Scientist: Which surface of the target, a cystatin from Caenorhabditis japonica, does this nanobody cover?

Colleague: A face of beta strands and the loop at the end of the chain, with hydrophobic and charged side chains exposed. All structures and binding outcomes here are computed estimates, and none has been measured.

Scientist: Here is the target: MHLYSTLLILLVTLATSYAQDEIERSTREIIKEHMQAYIEASSTFDTMVLRKLNRQYDNSPFALRAVNLHKIKLSKVGYVGIAIAATMLFQYKDNKPEVYVLHIEKAVDSPSRWTITKFFPVEEDRGFFY

And the starting nanobody, numbered sequentially rather than by an antibody scheme: EVQLVESGGGLVQAGESLRLSCAASGSTSDIYLMGWYRQPPGKQREGVAAILVLGEELYAESVKGRFAISKANAKNTVYLQMNSLRPEDTAVYYCKVRTESPAYWGQGTQVTVSS

Co-folded model of the target and the binder:
Amino acid sequence: MHLYSTLLILLVTLATSYAQDEIERSTREIIKEHMQAYIEASSTFDTMVLRKLNRQYDNSPFALRAVNLHKIKLSKVGYVGIAIAATMLFQYKDNKPEVYVLHIEKAVDSPSRWTITKFFPVEEDRGFFY
Amino acid sequence: EVQLVESGGGLVQAGESLRLSCAASGSTSDIYLMGWYRQPPGKQREGVAAILVLGEELYAESVKGRFAISKANAKNTVYLQMNSLRPEDTAVYYCKVRTESPAYWGQGTQVTVSS
């Protein structure tokens, strides 16, 4: 009994770790595809498409910062509720890094099938370590 | 609204340890960062350690290897283990909780490290 219980716990732990790695990989691909669609719509100033890709486009003070998504490093990605979330490091050449949270949720009418629901800085005070 | 309860400060000698805790209650479903900042005497408040919603840990360079942040998700409580304390770690330590719109700050707890 003890040996079988130990093996079962180990197998469940290994399977859970494997599933989490696959979720992180696929969510990174979804975010990257969405970011590319947003960058393309921004380059052509296509506000109808931008509003589909970003539910907060008209209401967020950070909508223009989001056009620089290709310059931002994805730190960690995963689900927070129904959203795919990312923490992102945004670094200017003046050594003032900022940490952002990005949420995207499914949107059937969006070109990427996703839309931004949150994009805001969580750490911008002097840059935490810089 | 988020309410913060801080504990764990005090007076210690150099080389000793302290553990700070900060429990968040209220509307806690939208917390994206929990952490500590400190204000040394006569200086500006500076970041010490933080944990992000997806589990990333941030540390000030001056505390790396000595301080460790952790979170008990079921309790919405963040802990700061401060080891190998030095006199320059003397400061008021503030808990911070970041939601989408407002950041919430604790009242602060004094940490004093004597040589």

The first candidate has L to I at position 58 and E to V at position 100. How does it fare?

Colleague: The modelled interaction gets much weaker, with no reliable pose. Originally, binder L58 in CDR2 rests on target F129, while E100 in CDR3 lies against target F120 and forms a salt bridge with K118. Valine cannot pair with that charge, but either replacement could be responsible.

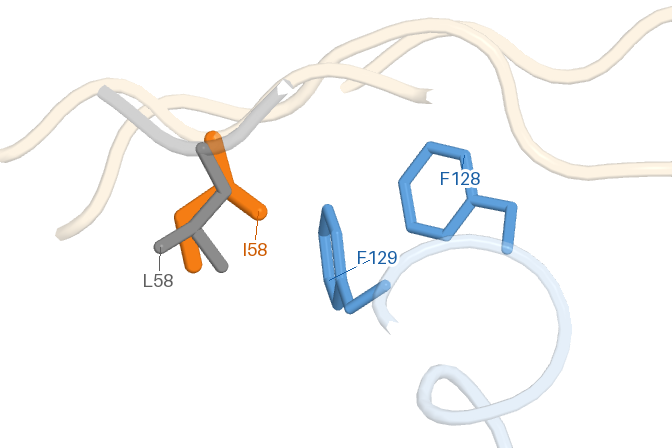
L to I at position 58 near target F128 and F129, with the old side chain gray, the new one orange and the target blue. In every panel, a dashed line is a polar contact in that particular model; the discussion ignores those that don't recur across predictions.

Scientist: What about L to Y at position 58 with R to H at position 98?

Colleague: That is predicted to impair binding severely, leaving the pose uncertain. Binder R98 in CDR3 normally touches target V122 and hydrogen-bonds to the P121 backbone. Histidine may be too short for that, or tyrosine may fit poorly beside target F129.

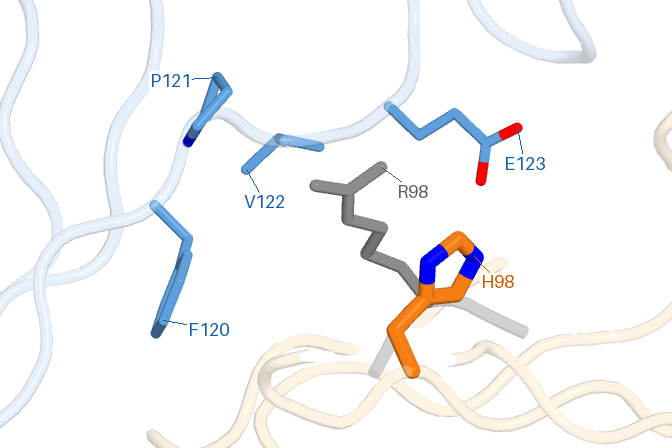
R to H at position 98, near target P121 and V122.

Scientist: And Y to M at position 32 with E to W at position 100?

Colleague: The pair is computed to be very unfavorable, and no dependable complex emerges. Binder Y32 in CDR1 lies against target V101, H103 and F120. Its ring and the neighboring salt bridge disappear together, so their costs cannot be separated.

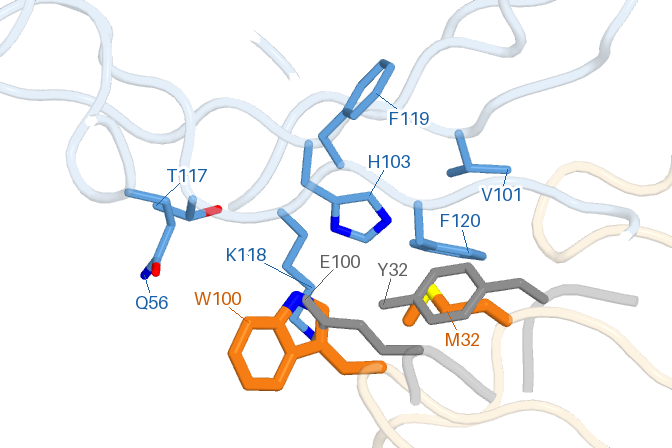
Y to M at position 32 and E to W at position 100, near target H103, K118 and F120.

Scientist: How does R to K at position 98 do alone?

Colleague: It is predicted to be harmful, and the pose is uncertain. Lysine keeps the positive charge, so arginine's reach and hydrogen-bonding geometry probably matter at the target's P121 backbone.

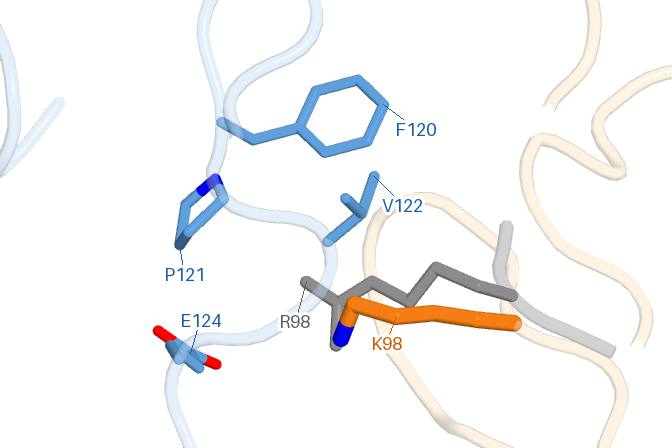
R to K at position 98, near target P121 and V122.

Scientist: What happens with E to L at position 57 and T to L at position 99?

Colleague: The modelled interaction gets much stronger, making this the best design so far, and both replacements carry forward. Yet position 57 has no consistent target contact before or after, and position 99 only grazes target F120. Elsewhere, binder Y32 gains a hydrogen bond to target H103, binder L33 meets target E123, and the backbone of binder G47 bonds to target D125. The effect may be indirect, through loop shape, and neither leucine can be credited alone.

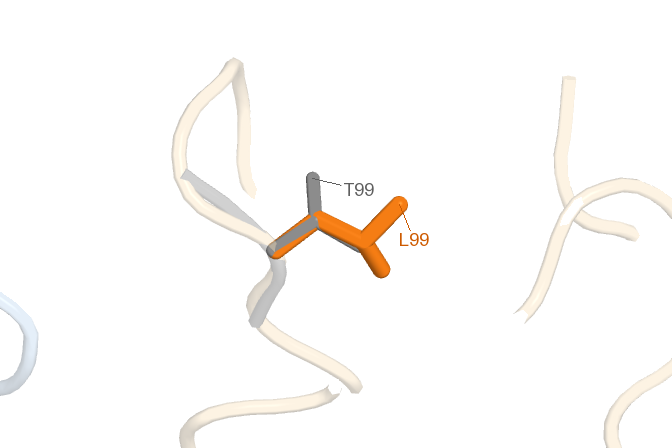
T to L at position 99, with no target residue close enough to draw.

Scientist: From there, what about Y to K at position 59 and L to W at position 99?

Colleague: They are predicted to impair binding. Position 59 skims target F128 either way, tryptophan loses the faint touch on target F120, and binder L33 leaves target E123. These small changes don't clearly explain the result.

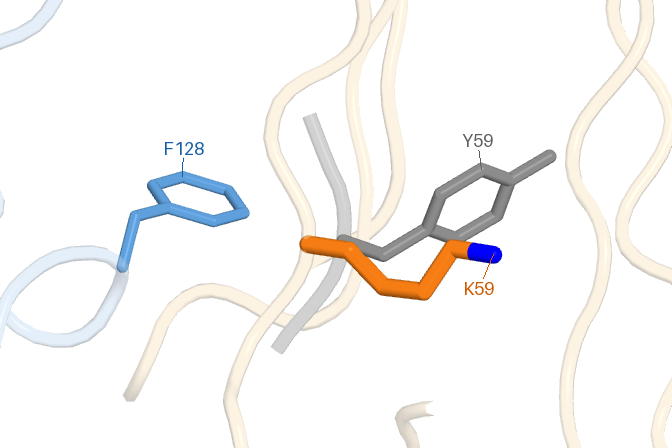
Y to K at position 59, near target F128.

Scientist: And Y to N at position 32 with A to L at position 50?

Colleague: That candidate is computed to be unfavorable. In the best design so far, binder Y32 also touches target V122 and hydrogen-bonds to K118. Asparagine keeps only the H103 bond and F120 contact. Binder L50 meets target F129 where alanine met F128, the pose shifts, and binder Y37 in the framework loses its hydrogen bond to target E123. Both the missing ring and the added bulk may contribute.

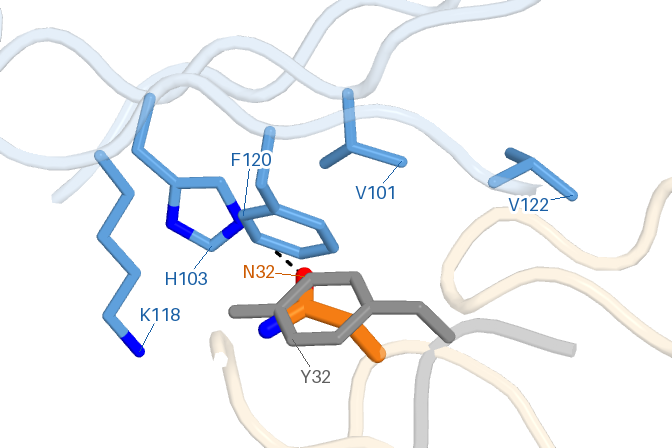
Y to N at position 32, near target V101, H103 and F120.

Scientist: What does Y to F at position 32 do?

Colleague: It is predicted to be very harmful, with no trustworthy pose. Phenylalanine keeps the ring but lacks the hydroxyl, suggesting that hydrogen bonding toward target H103 and K118 matters alongside hydrophobic contact.

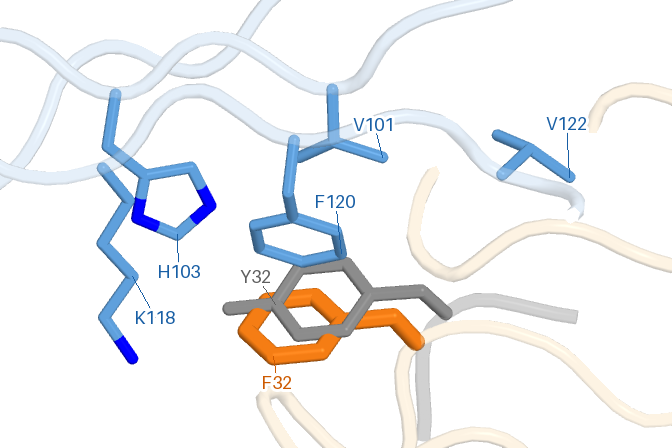
Y to F at position 32, near target H103, K118 and F120.

Scientist: How about E to S at position 100?

Colleague: The modelled interaction weakens sharply, and the binder finds no settled placement. Short, neutral serine cannot form the salt bridge with target K118 and probably covers less of F120.

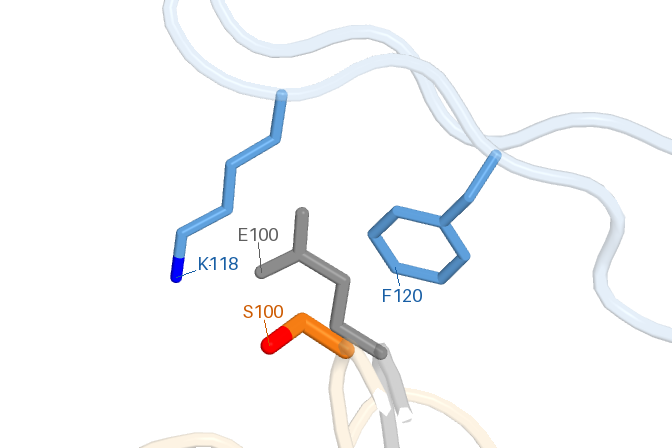
E to S at position 100, near target K118 and F120.

Scientist: And E to R at position 100?

Colleague: This is computed to be strongly unfavorable, again without a reliable pose. Arginine has length, but would put a positive charge beside target K118, likely turning attraction into repulsion.

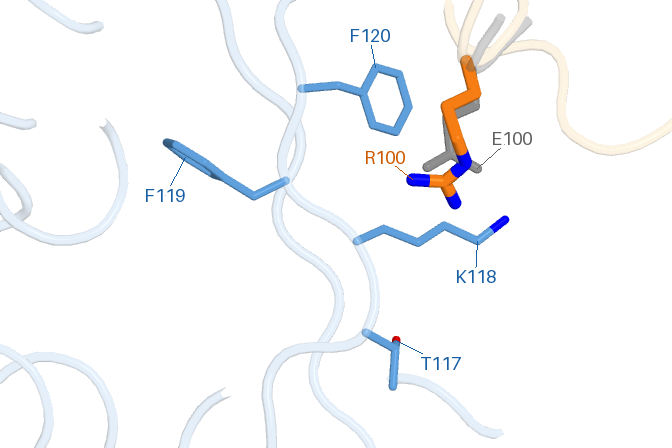
E to R at position 100, laid onto the earlier design's pose near target K118 and F120.

Scientist: What of Y to H at position 32 with R to N at position 98?

Colleague: Predicted binding suffers greatly, and the pose is unresolved. Both side chains can still hydrogen-bond, but being shorter, they may miss target H103 and the P121 backbone, respectively.

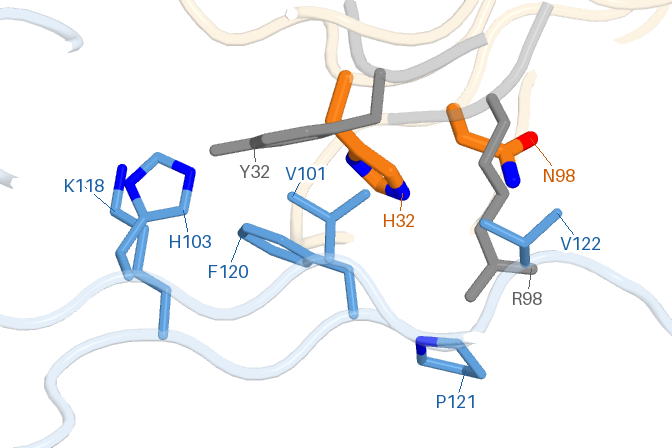
Y to H at position 32 and R to N at position 98, near target H103, F120 and P121.

Scientist: How does L to T at position 52 fare?

Colleague: It is predicted to be very harmful. Binder L52 in CDR2 only brushes target T87, V99 and V122, and threonine keeps just the T87 touch. Binder L33 and L54 even gain contacts, so the size of the loss is poorly explained. Leucine may fill hydrophobic space or support the loop.

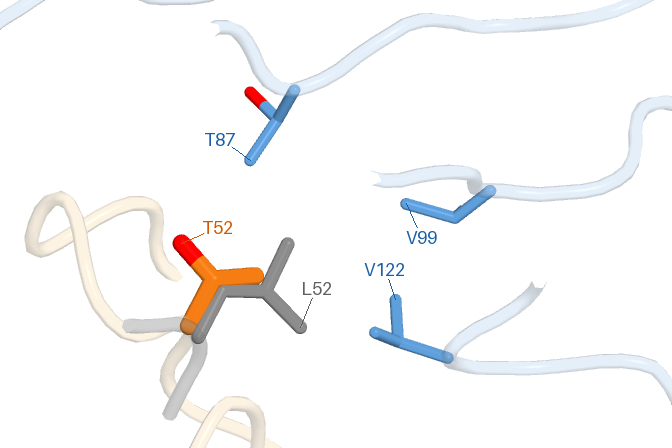
L to T at position 52, near target T87, V99 and V122.

Scientist: And R to Q at position 98?

Colleague: The modelled interaction gets weaker. Glutamine still lies against target V122 but loses the P121 backbone bond, and other contacts rearrange. As with lysine, the likely shortfall is arginine's hydrogen-bonding tip.

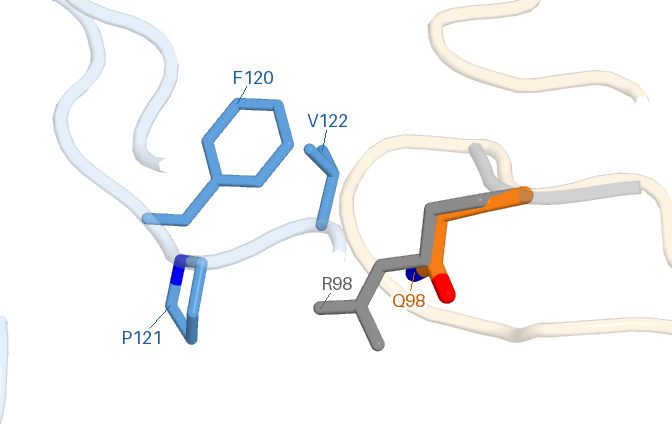
R to Q at position 98, near target P121 and V122.

Scientist: What about L to M at position 54 with E to F at position 100?

Colleague: Together they are predicted to impair binding greatly, with no convincing pose. Binder L54 in CDR2 normally nestles against target K76, V77, G78, A85 and A86. Methionine may fit differently, though losing the salt bridge at position 100 could suffice.

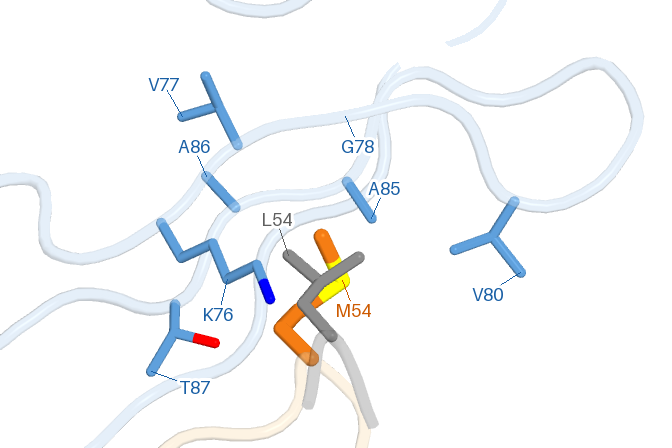
L to M at position 54, near target K76, V77, A85 and A86.

Scientist: And E to N at position 100?

Colleague: That is computed to be highly unfavorable, and the placement is uncertain. Asparagine is polar but neutral and shorter, again suggesting that target K118 needs an acidic partner.

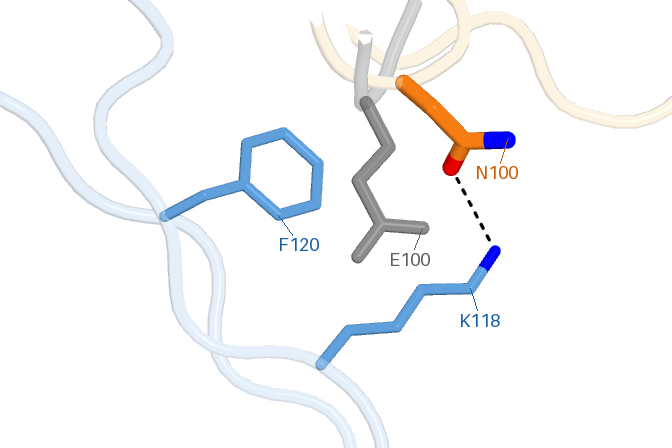
E to N at position 100, near target K118 and F120.

Scientist: How do A to V at position 50 and L to M at position 54 do?

Colleague: The modelled interaction gets far weaker. Valine still meets target F128, but methionine loses target A85, A86 and the backbone hydrogen bond to K76. Binder Y37 also packs less against target E123. Branched leucine may suit that patch better, although valine could share the blame.

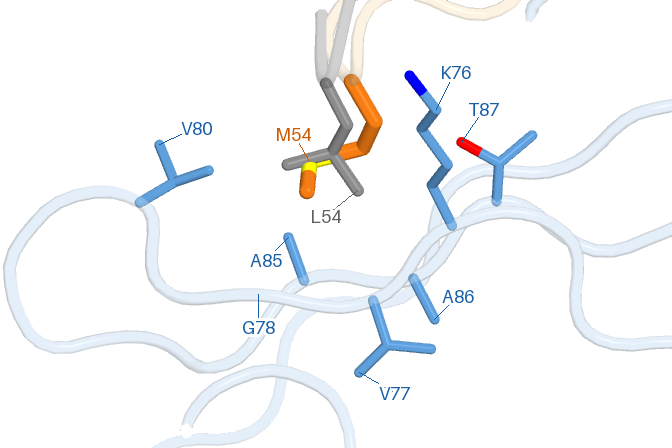
L to M at position 54, near target K76, G78, A85 and A86.

Scientist: What about V to I at position 53?

Colleague: It is predicted to improve binding, so it carries forward. Valine in CDR2 hardly reaches target V80, whereas isoleucine, one carbon larger, sits against it. That hydrophobic contact apparently outweighs losing binder Y32's bond to target K118, G47's bond to target D125 and Y37's packing on target E123.

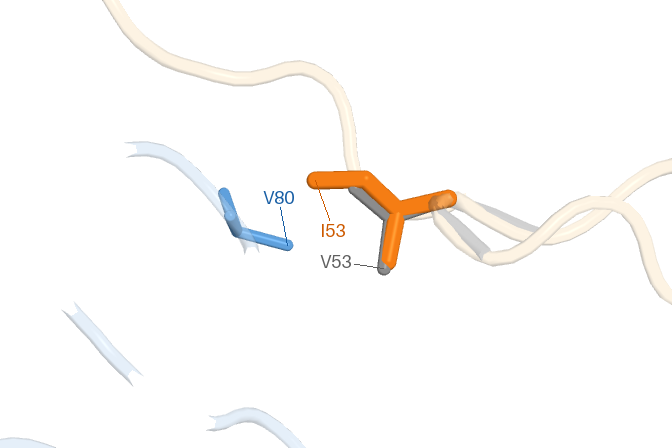
V to I at position 53, near target V80.

Scientist: Which design is best overall?

Colleague: The one combining I53, L57 and L99. Its modelled interaction is much stronger than at the start, though the interface is only moderately certain.

Its sequence is: EVQLVESGGGLVQAGESLRLSCAASGSTSDIYLMGWYRQPPGKQREGVAAILILGELLYAESVKGRFAISKANAKNTVYLQMNSLRPEDTAVYYCKVRLESPAYWGQGTQVTVSS

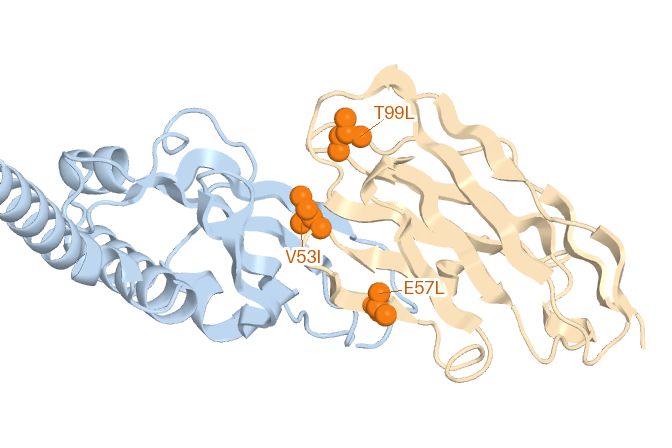
The whole final complex, with the target pale blue, the binder pale orange and side chains that differ from the start as orange spheres.

Scientist: So what does this target want from a binder?

Colleague: The predictions favor glutamate at binder position 100 for target K118, arginine at 98 for the P121 backbone, and tyrosine at 32, with both ring and hydroxyl, for the patch around H103. They favor branched hydrophobic side chains in CDR2: leucine at 52, isoleucine at 53 against target V80 and, less certainly, leucine at 54. Leucines at 57 and 99 are favored as a pair.

Binder Y37 and K96 engage target E123, and binder E56 bonds to target S75, K76 and T87, though none of those three binder positions is varied. The predictions argue against removing the negative charge at 100, even conservative swaps at 32 or 98, a small polar residue at 52 and, tentatively, extra bulk at 50.